Researcher: The target is a GTP pyrophosphokinase from Enterococcaceae, possibly a single domain of it: MRVICSYSDDIYTLIDSLSHHPDIKILKIKNYLEHPKPSGYRSVHVLIEVPVYFLKETKQMTVEIQFRTIAMDFWASLEHSLRYKNDWKSPELSEKLQTIADNINDLENDMLTIRKAIDRLDD

The starting design is a 63-residue minibinder: MSDEEIREIVKEVIKKKLKEYGKSPAARKLFKEALEAADKAKTLDEILKGFMRAIRVVILVSQ

Predicted complex (target, then binder):
Amino acid sequence: MRVICSYSDDIYTLIDSLSHHPDIKILKIKNYLEHPKPSGYRSVHVLIEVPVYFLKETKQMTVEIQFRTIAMDFWASLEHSLRYKNDWKSPELSEKLQTIADNINDLENDMLTIRKAIDRLDD
Amino acid sequence: MSDEEIREIVKEVIKKKLKEYGKSPAARKLFKEALEAADKAKTLDEILKGFMRAIRVVILVSQ
Repeated sequence: MRVICSYSDDIYTLIDSLSHHPDIKILKIKNYLEHPKPSGYRSVHVLIEVPVYFLKETKQMTVEIQFRTIAMDFWASLEHSLRYKNDWKSPELSEKLQTIADNINDLENDMLTIRKAIDRLDD
Repeated sequence: MSDEEIREIVKEVIKKKLKEYGKSPAARKLFKEALEAADKAKTLDEILKGFMRAIRVVILVSQ
């Protein structure tokens, strides 16, 4: 399951809100925003346990939620399309995709800094 | 994989995002400019700059 956010701090806000839901148990968090995959892949993966209510029983189900920014999801779409069409042994292409992912991260951090500065002025 | 194959994949992914996030005439124009940049690009680096241009539009319209 994928959840797409406008800003990276929205991801942490949603995970915090999820952690306070009475029926949800967080089993594991993999923070690829702090620790990106070698490819440059950035997201936060959250493994949760949720109840599913049947007429006479309740079953606990495990769900993985992948939280991404819109831009990181866009990057992942390109990377997936290139990988699926296949020729994956190009170190040059892989390095360029990693550079793009890093540039996206830098741009999103700059936009978040600007957003926070504007919010302080409006106070 | 050739630069032409990469170009076509990049264009296809930008077109998909244009459909999803091209809600205003201004956003649609900016996405179309990114698409044109990828189409006219002569190197892999220029193709990927076109993609990054579309990424900037997505970030702008998502604020």

Where does it sit?

Modeller: Its first and third helices lie against a largely helical target surface. Hydrophobic target residues, including Ile70, Phe74, Trp75, Leu78, Ile100, Ile104 and Leu107, are flanked by charged ones such as Asp73 and Lys96. Every structure and binding outcome here is computed, not measured.

Researcher: The first step is Val13Leu/Lys17Leu. In binder helix 1, Val13 touches target Phe74 and Leu78, while Lys17 touches Phe74 and forms a salt bridge with Asp73. Is the variant better, worse or the same?

Modeller: Worse, by prediction, with no reliable pose. Leucine cannot keep the salt bridge, but either edit could be responsible.

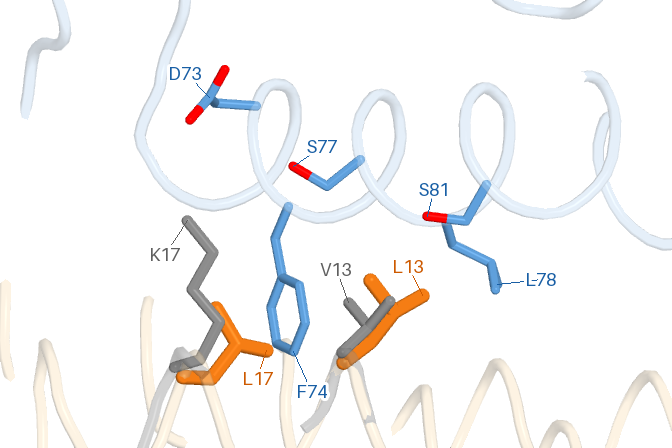
Val13Leu/Lys17Leu overlaid on the earlier pose near target Asp73, Phe74 and Leu78, with old side chains gray, new ones orange and target residues blue. In every panel, a dashed line is a polar contact in that particular model; the text counts only contacts that most of the models share.

Researcher: In binder helix 3, Val58 rests against target Ile70, Ala71 and Phe74. Does Val58Thr gain or lose affinity?

Modeller: Neither; predicted affinity is about level, so valine stays. Threonine keeps Ile70 and Phe74, probably because it shares valine's branched shape.

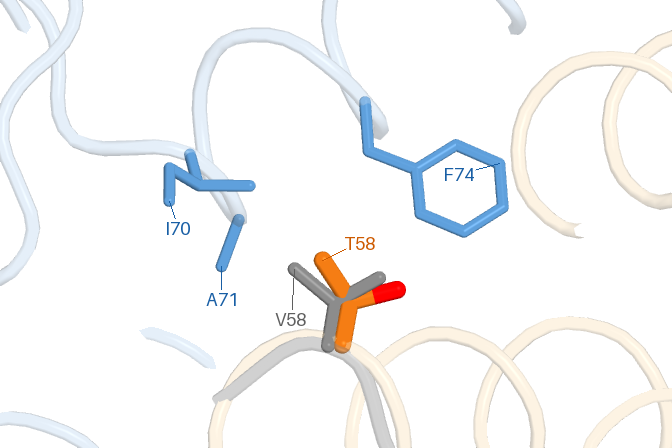
Val58Thr beside target Ile70, Ala71 and Phe74.

Researcher: Ile9, in helix 1, meets target Ser81, Leu82 and Lys85. Which way does Ile9Tyr move binding?

Modeller: Downward in the prediction, and the placement becomes uncertain. The aromatic ring may be too bulky for that space.

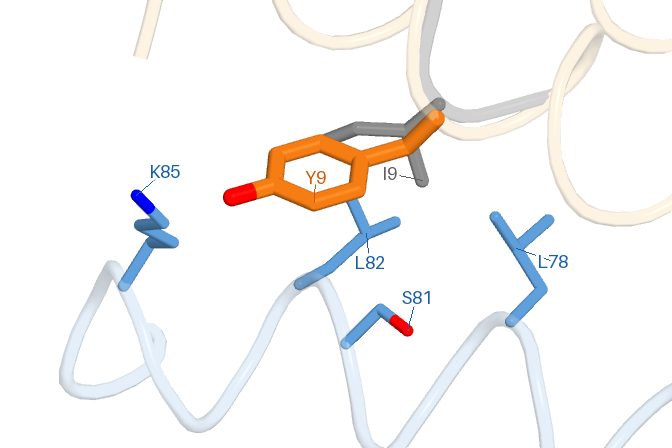
Ile9Tyr with target Leu78, Ser81, Leu82 and Lys85.

Researcher: Arg56, in helix 3, leans on target Leu107. Is Arg56Ala likely to strengthen binding?

Modeller: Yes, the predicted gain is large, and this becomes the running best. Ala56 has no lasting target contact, so new packing is not the explanation. Removing a long, charged side chain beside a hydrophobic patch may let the helix settle, and alanine itself favors helices.

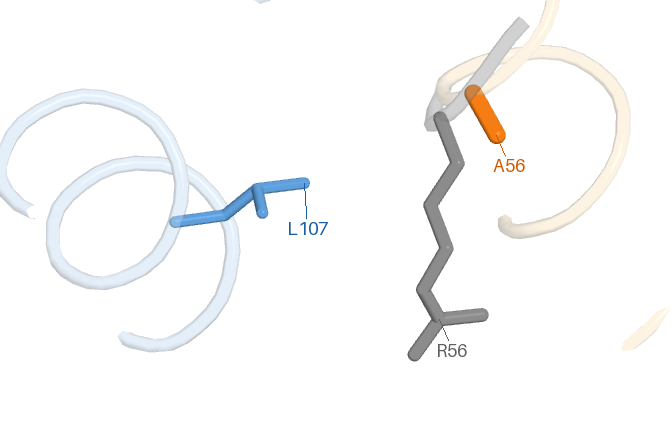
Arg56Ala near target Leu107.

Researcher: The binder's terminal Met1 touches target Leu82 and Lys85. How does Met1Gln compare with the running best?

Modeller: It is predicted to bind about the same and is not kept. Gln1 touches target Asn86 instead, suggesting that this loose end can exchange partners cheaply.

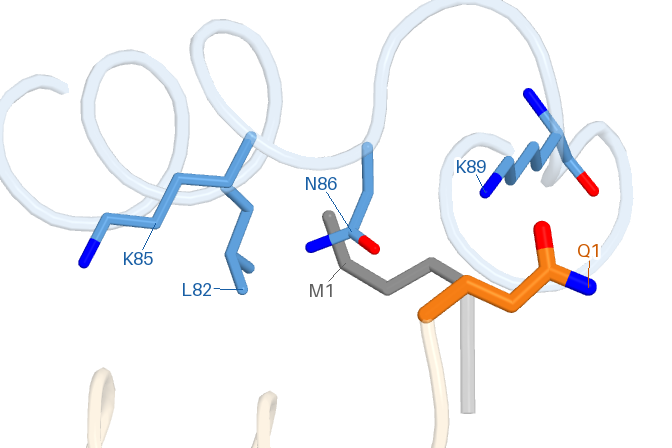
Met1Gln with target Leu82, Lys85 and Asn86.

Researcher: In helix 3, Asp45 forms a salt bridge with target Lys96, and Ile55 contacts Ala71, Phe74 and Ile104. Does Asp45Pro/Ile55Leu gain or lose affinity?

Modeller: It loses a great deal of predicted affinity and has no dependable pose. Proline removes the charge and may disturb the helix, while leucine branches differently from isoleucine. Their effects cannot be separated.

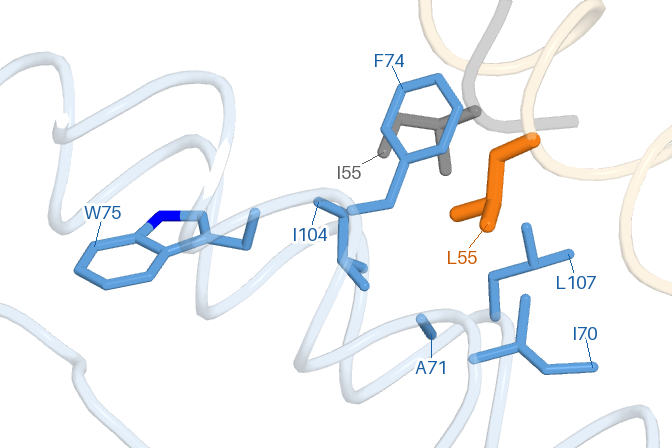
Ile55Leu near target Ala71, Phe74 and Ile104.

Researcher: On that helix, Leu44 touches target Lys96, and Met52 now touches Ile100 and Ile104. In which direction does Leu44Met/Met52Gln take binding?

Modeller: Steeply downward, as modelled. Met44 moves to target Ile100 and Gln52 to Leu107, while binder Ile6 and Ser62 each lose a contact. A polar amide may suit the two isoleucines poorly, though both edits could contribute.

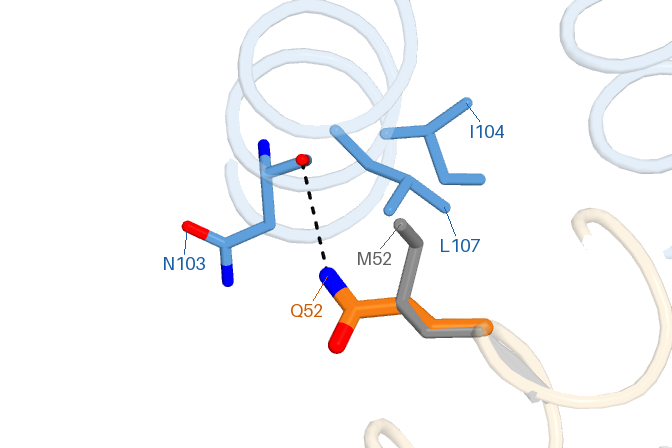
Met52Gln near target Asn103, Ile104 and Leu107, with the old binder overlaid on the new pose.

Researcher: Phe51, in helix 3, sits among target Phe74, Trp75, Leu78 and Ile100. Is Phe51Met likely to strengthen binding?

Modeller: No, it is expected to weaken it greatly. Met51 retains Phe74 and Leu78 but loses Trp75 and Ile100. A flexible chain apparently cannot fill this hollow as a broad, flat ring does.

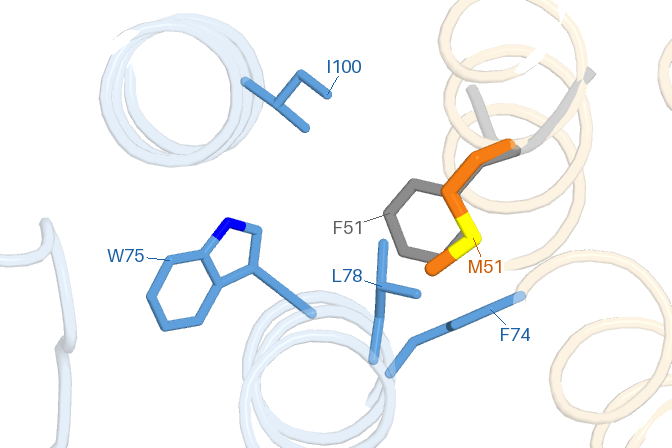
Phe51Met among target Phe74, Trp75, Leu78 and Ile100.

Researcher: Met52 lies against target Ile100 and Ile104, and Val58 against Ile70 and Phe74. Is Met52Leu/Val58Tyr better, worse or the same?

Modeller: Far worse in the prediction. Leu52 reaches only target Asn103, and Tyr58 only Ile70. Binder Lys17 gains a hydrogen bond to target Ser77, but binder Val13 and Ala54 lose Phe74, and Phe51 loses Ile100. The pair seems to displace the central packing.

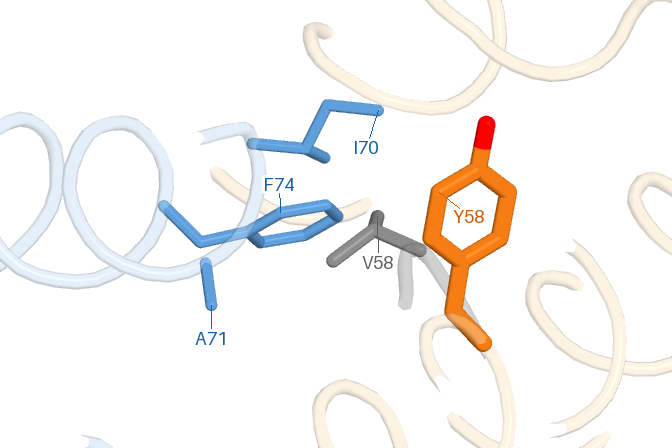
Val58Tyr beside target Ile70, Ala71 and Phe74.

Researcher: Met52 shares target Ile104 with Ile55, which also meets Ala71 and Phe74. What happens to affinity with Met52Ile/Ile55Trp?

Modeller: Predicted affinity falls sharply, and no trustworthy pose emerges. Tryptophan may overcrowd the site, although branching at position 52 could also hurt.

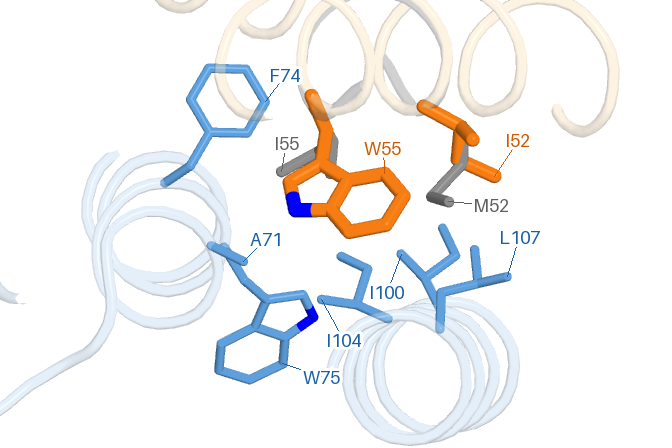
Met52Ile/Ile55Trp with target Ala71, Phe74, Ile100 and Ile104.

Researcher: Val13 contacts target Phe74 and Leu78, while Lys29, in helix 2, has no steady partner on the target. Which way does Val13Leu/Lys29Arg move binding?

Modeller: Upward by prediction, so both edits join the running best. Leu13 touches target Ser77 and Leu78, and Arg29 stays off the interface. Binder Met52 trades target Ile100 for Asn103, Ile59 gains Glu108, and Lys17 loses its salt bridge. That bridge therefore looks dispensable, but the contacts do not settle which edit helps.

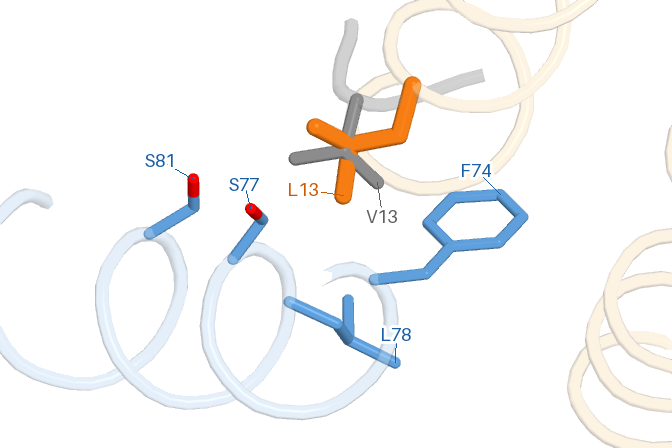
Val13Leu near target Phe74, Ser77 and Leu78.

Researcher: Lys15, in helix 1, makes no regular target contact. Is Lys15Arg likely to strengthen binding?

Modeller: No, it is predicted to be neutral, and lysine stays. Arginine keeps the charge and likewise finds no partner, which plausibly explains the indifference.

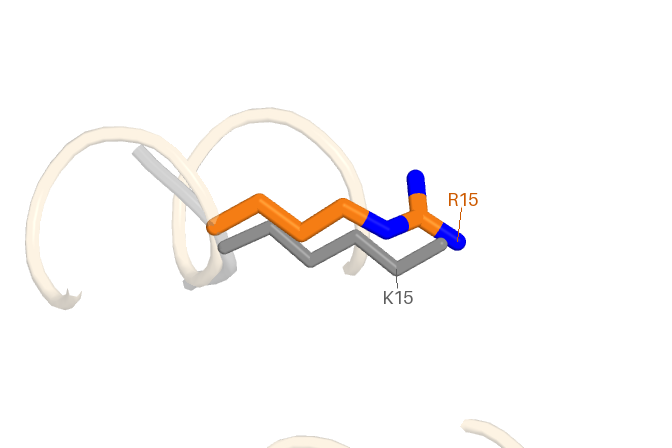
Lys15Arg, with no target residue close enough to draw.

Researcher: In helix 1, Glu5 grazes target Asn86, and Val10 touches Leu78. How does Glu5Gln/Val10Leu compare?

Modeller: Its predicted binding is much worse, without a reliable pose. The larger leucine might crowd the packing near Leu78, but the lost charge could matter too.

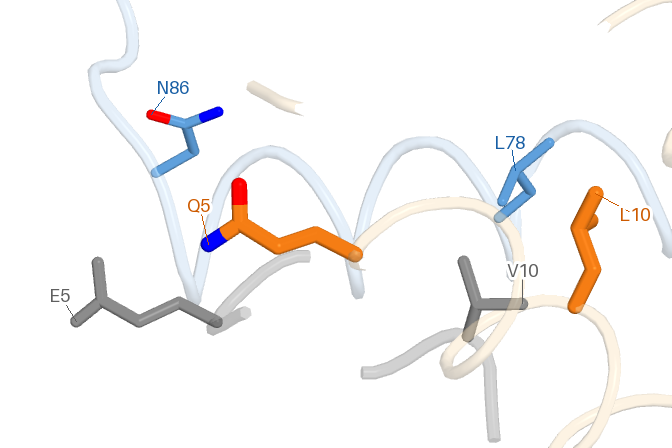
Glu5Gln/Val10Leu with target Leu78 and Asn86.

Researcher: Phe51 still contacts target Phe74, Trp75, Leu78 and Ile100. Does Phe51Tyr gain or lose affinity?

Modeller: It loses heavily in the prediction, and its position is uncertain. Tyrosine adds only a hydroxyl, so the hollow probably lacks room or a hydrogen-bond partner for it. Being aromatic does not seem sufficient.

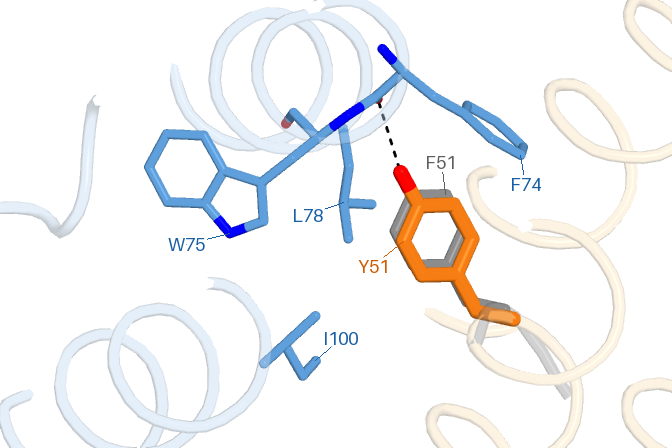
Phe51Tyr among target Phe74, Trp75, Leu78 and Ile100.

Researcher: Asp45 pairs with target Lys96. The binder's last residue, Gln63, hydrogen-bonds to target Tyr7 and touches Met111. Where does Asp45His/Gln63Glu take binding?

Modeller: Far downward, as computed, with no convincing pose. Histidine gives up the negative charge facing Lys96, and glutamate replaces a neutral amide with an acid. Either could be costly.

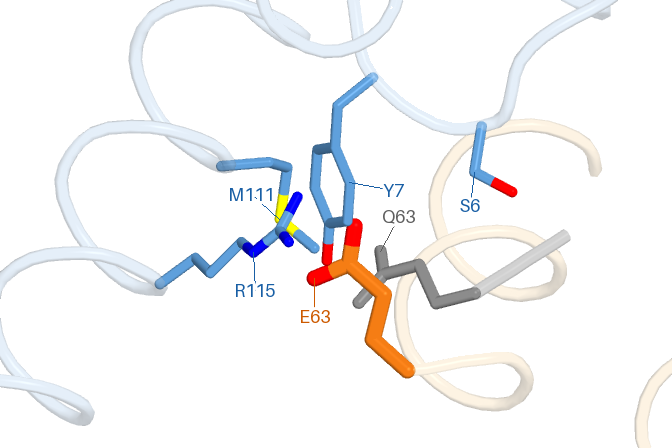
Gln63Glu overlaid on the earlier pose near target Ser6, Tyr7, Met111 and Arg115.

Researcher: Lys17 now touches only target Phe74, and Val58 touches Ile70 and Phe74. Is Lys17Met/Val58Thr likely to strengthen binding?

Modeller: Yes, the prediction improves, and both edits are carried forward. Met17 keeps Phe74, and binder Lys16 and Tyr21 now reach that ring too, while Thr58 only brushes its partners. An uncharged, flexible chain may suit Phe74. Val58Thr alone was neutral earlier, which points toward methionine, although that was a different background.

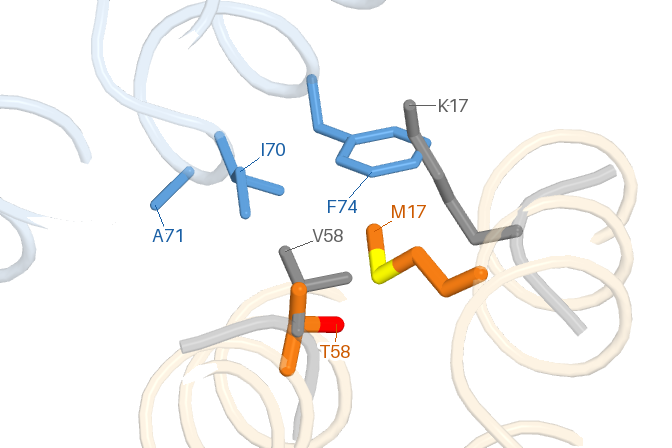
Lys17Met/Val58Thr with target Ile70, Ala71 and Phe74.

Researcher: Met17 rests on target Phe74, and Leu44 on Lys96. Is Met17Tyr/Leu44Trp better, worse or the same?

Modeller: Far worse by prediction. Tyr17 touches target Ile70 and Phe74 and hydrogen-bonds to Asp73 and Ser77, while Trp44 spans Glu92, Leu93 and Lys96. However, binder Ile6 loses target Leu82 and Leu93, and Lys16 loses Phe74. The large rings may make their contacts at the expense of the overall fit.

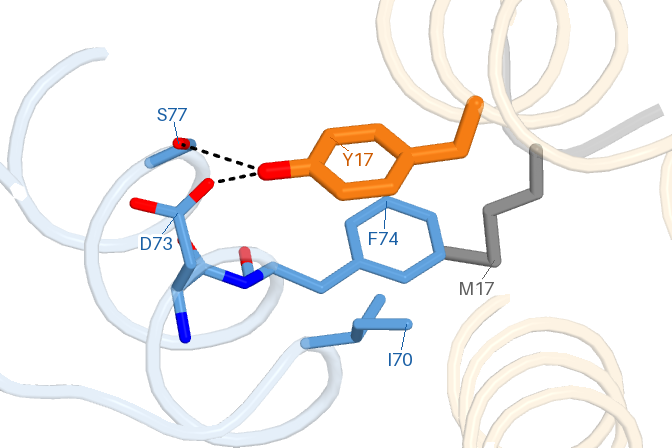
Met17Tyr near target Ile70, Asp73, Phe74 and Ser77.

Researcher: Leu13 meets target Ser77 and Leu78, and Phe51 occupies the hollow by Trp75. Does Leu13Ile/Phe51Asn gain or lose affinity?

Modeller: The predicted loss is large, and no pose is dependable. Small, polar asparagine is the likelier cause, given the other replacements of Phe51, but isoleucine's share is unknown.

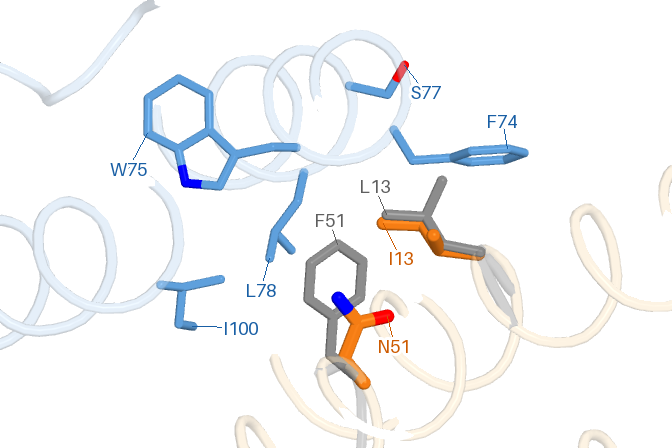
Leu13Ile/Phe51Asn overlaid on the earlier pose near target Phe74, Trp75, Ser77, Leu78 and Ile100.

Researcher: With Leu13 against target Ser77 and Leu78, which way does the reversion Leu13Val move binding?

Modeller: There is no clear predicted shift, so leucine stays. Val13 touches target Phe74 and Leu78, while binder Ile9 and Val10 regain contacts. Both side chains seem to fit, which cautions against crediting leucine alone for the earlier gain.

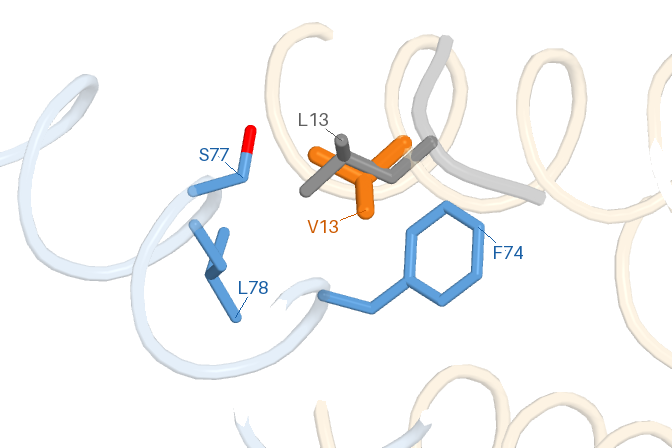
Leu13Val beside target Phe74, Ser77 and Leu78.

Researcher: Which design is best overall?

Modeller: The one carrying Val13Leu/Lys17Met/Lys29Arg/Arg56Ala/Val58Thr: MSDEEIREIVKELIKKMLKEYGKSPAARRLFKEALEAADKAKTLDEILKGFMRAIAVTILVSQ

It is predicted to bind far better than the start, with a confidently modelled interface.

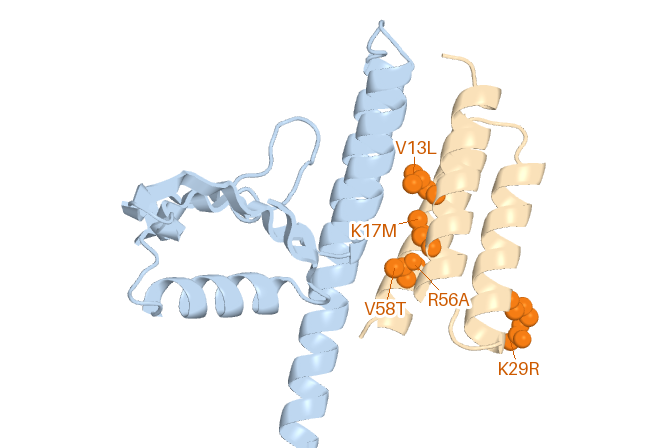
The final complex, with the target pale blue, the binder pale orange and side chains that differ from the start as orange spheres.

Researcher: What does this target want from a binder?

Modeller: The predictions favor closely fitted hydrophobic packing from helices 1 and 3. At the center, they favor binder Phe51 against target Phe74, Trp75, Leu78 and Ile100, where methionine and tyrosine each fare far worse. They also favor alanine over arginine at binder position 56, near target Leu107.

Along helix 1, they favor isoleucine over tyrosine at 9, leucine or valine at 13 against target Leu78, and probably methionine at 17 against Phe74. Position 58 accepts valine or threonine, and positions 1 and 15 tolerate the edits tried.

Binder Met52 and Ile55, beside target Ile104, and Asp45, opposite target Lys96, look worth keeping, although they change only in paired edits. The predictions discourage polar groups in the central hollow and large rings in place of aliphatic interface residues, even when those rings add contacts.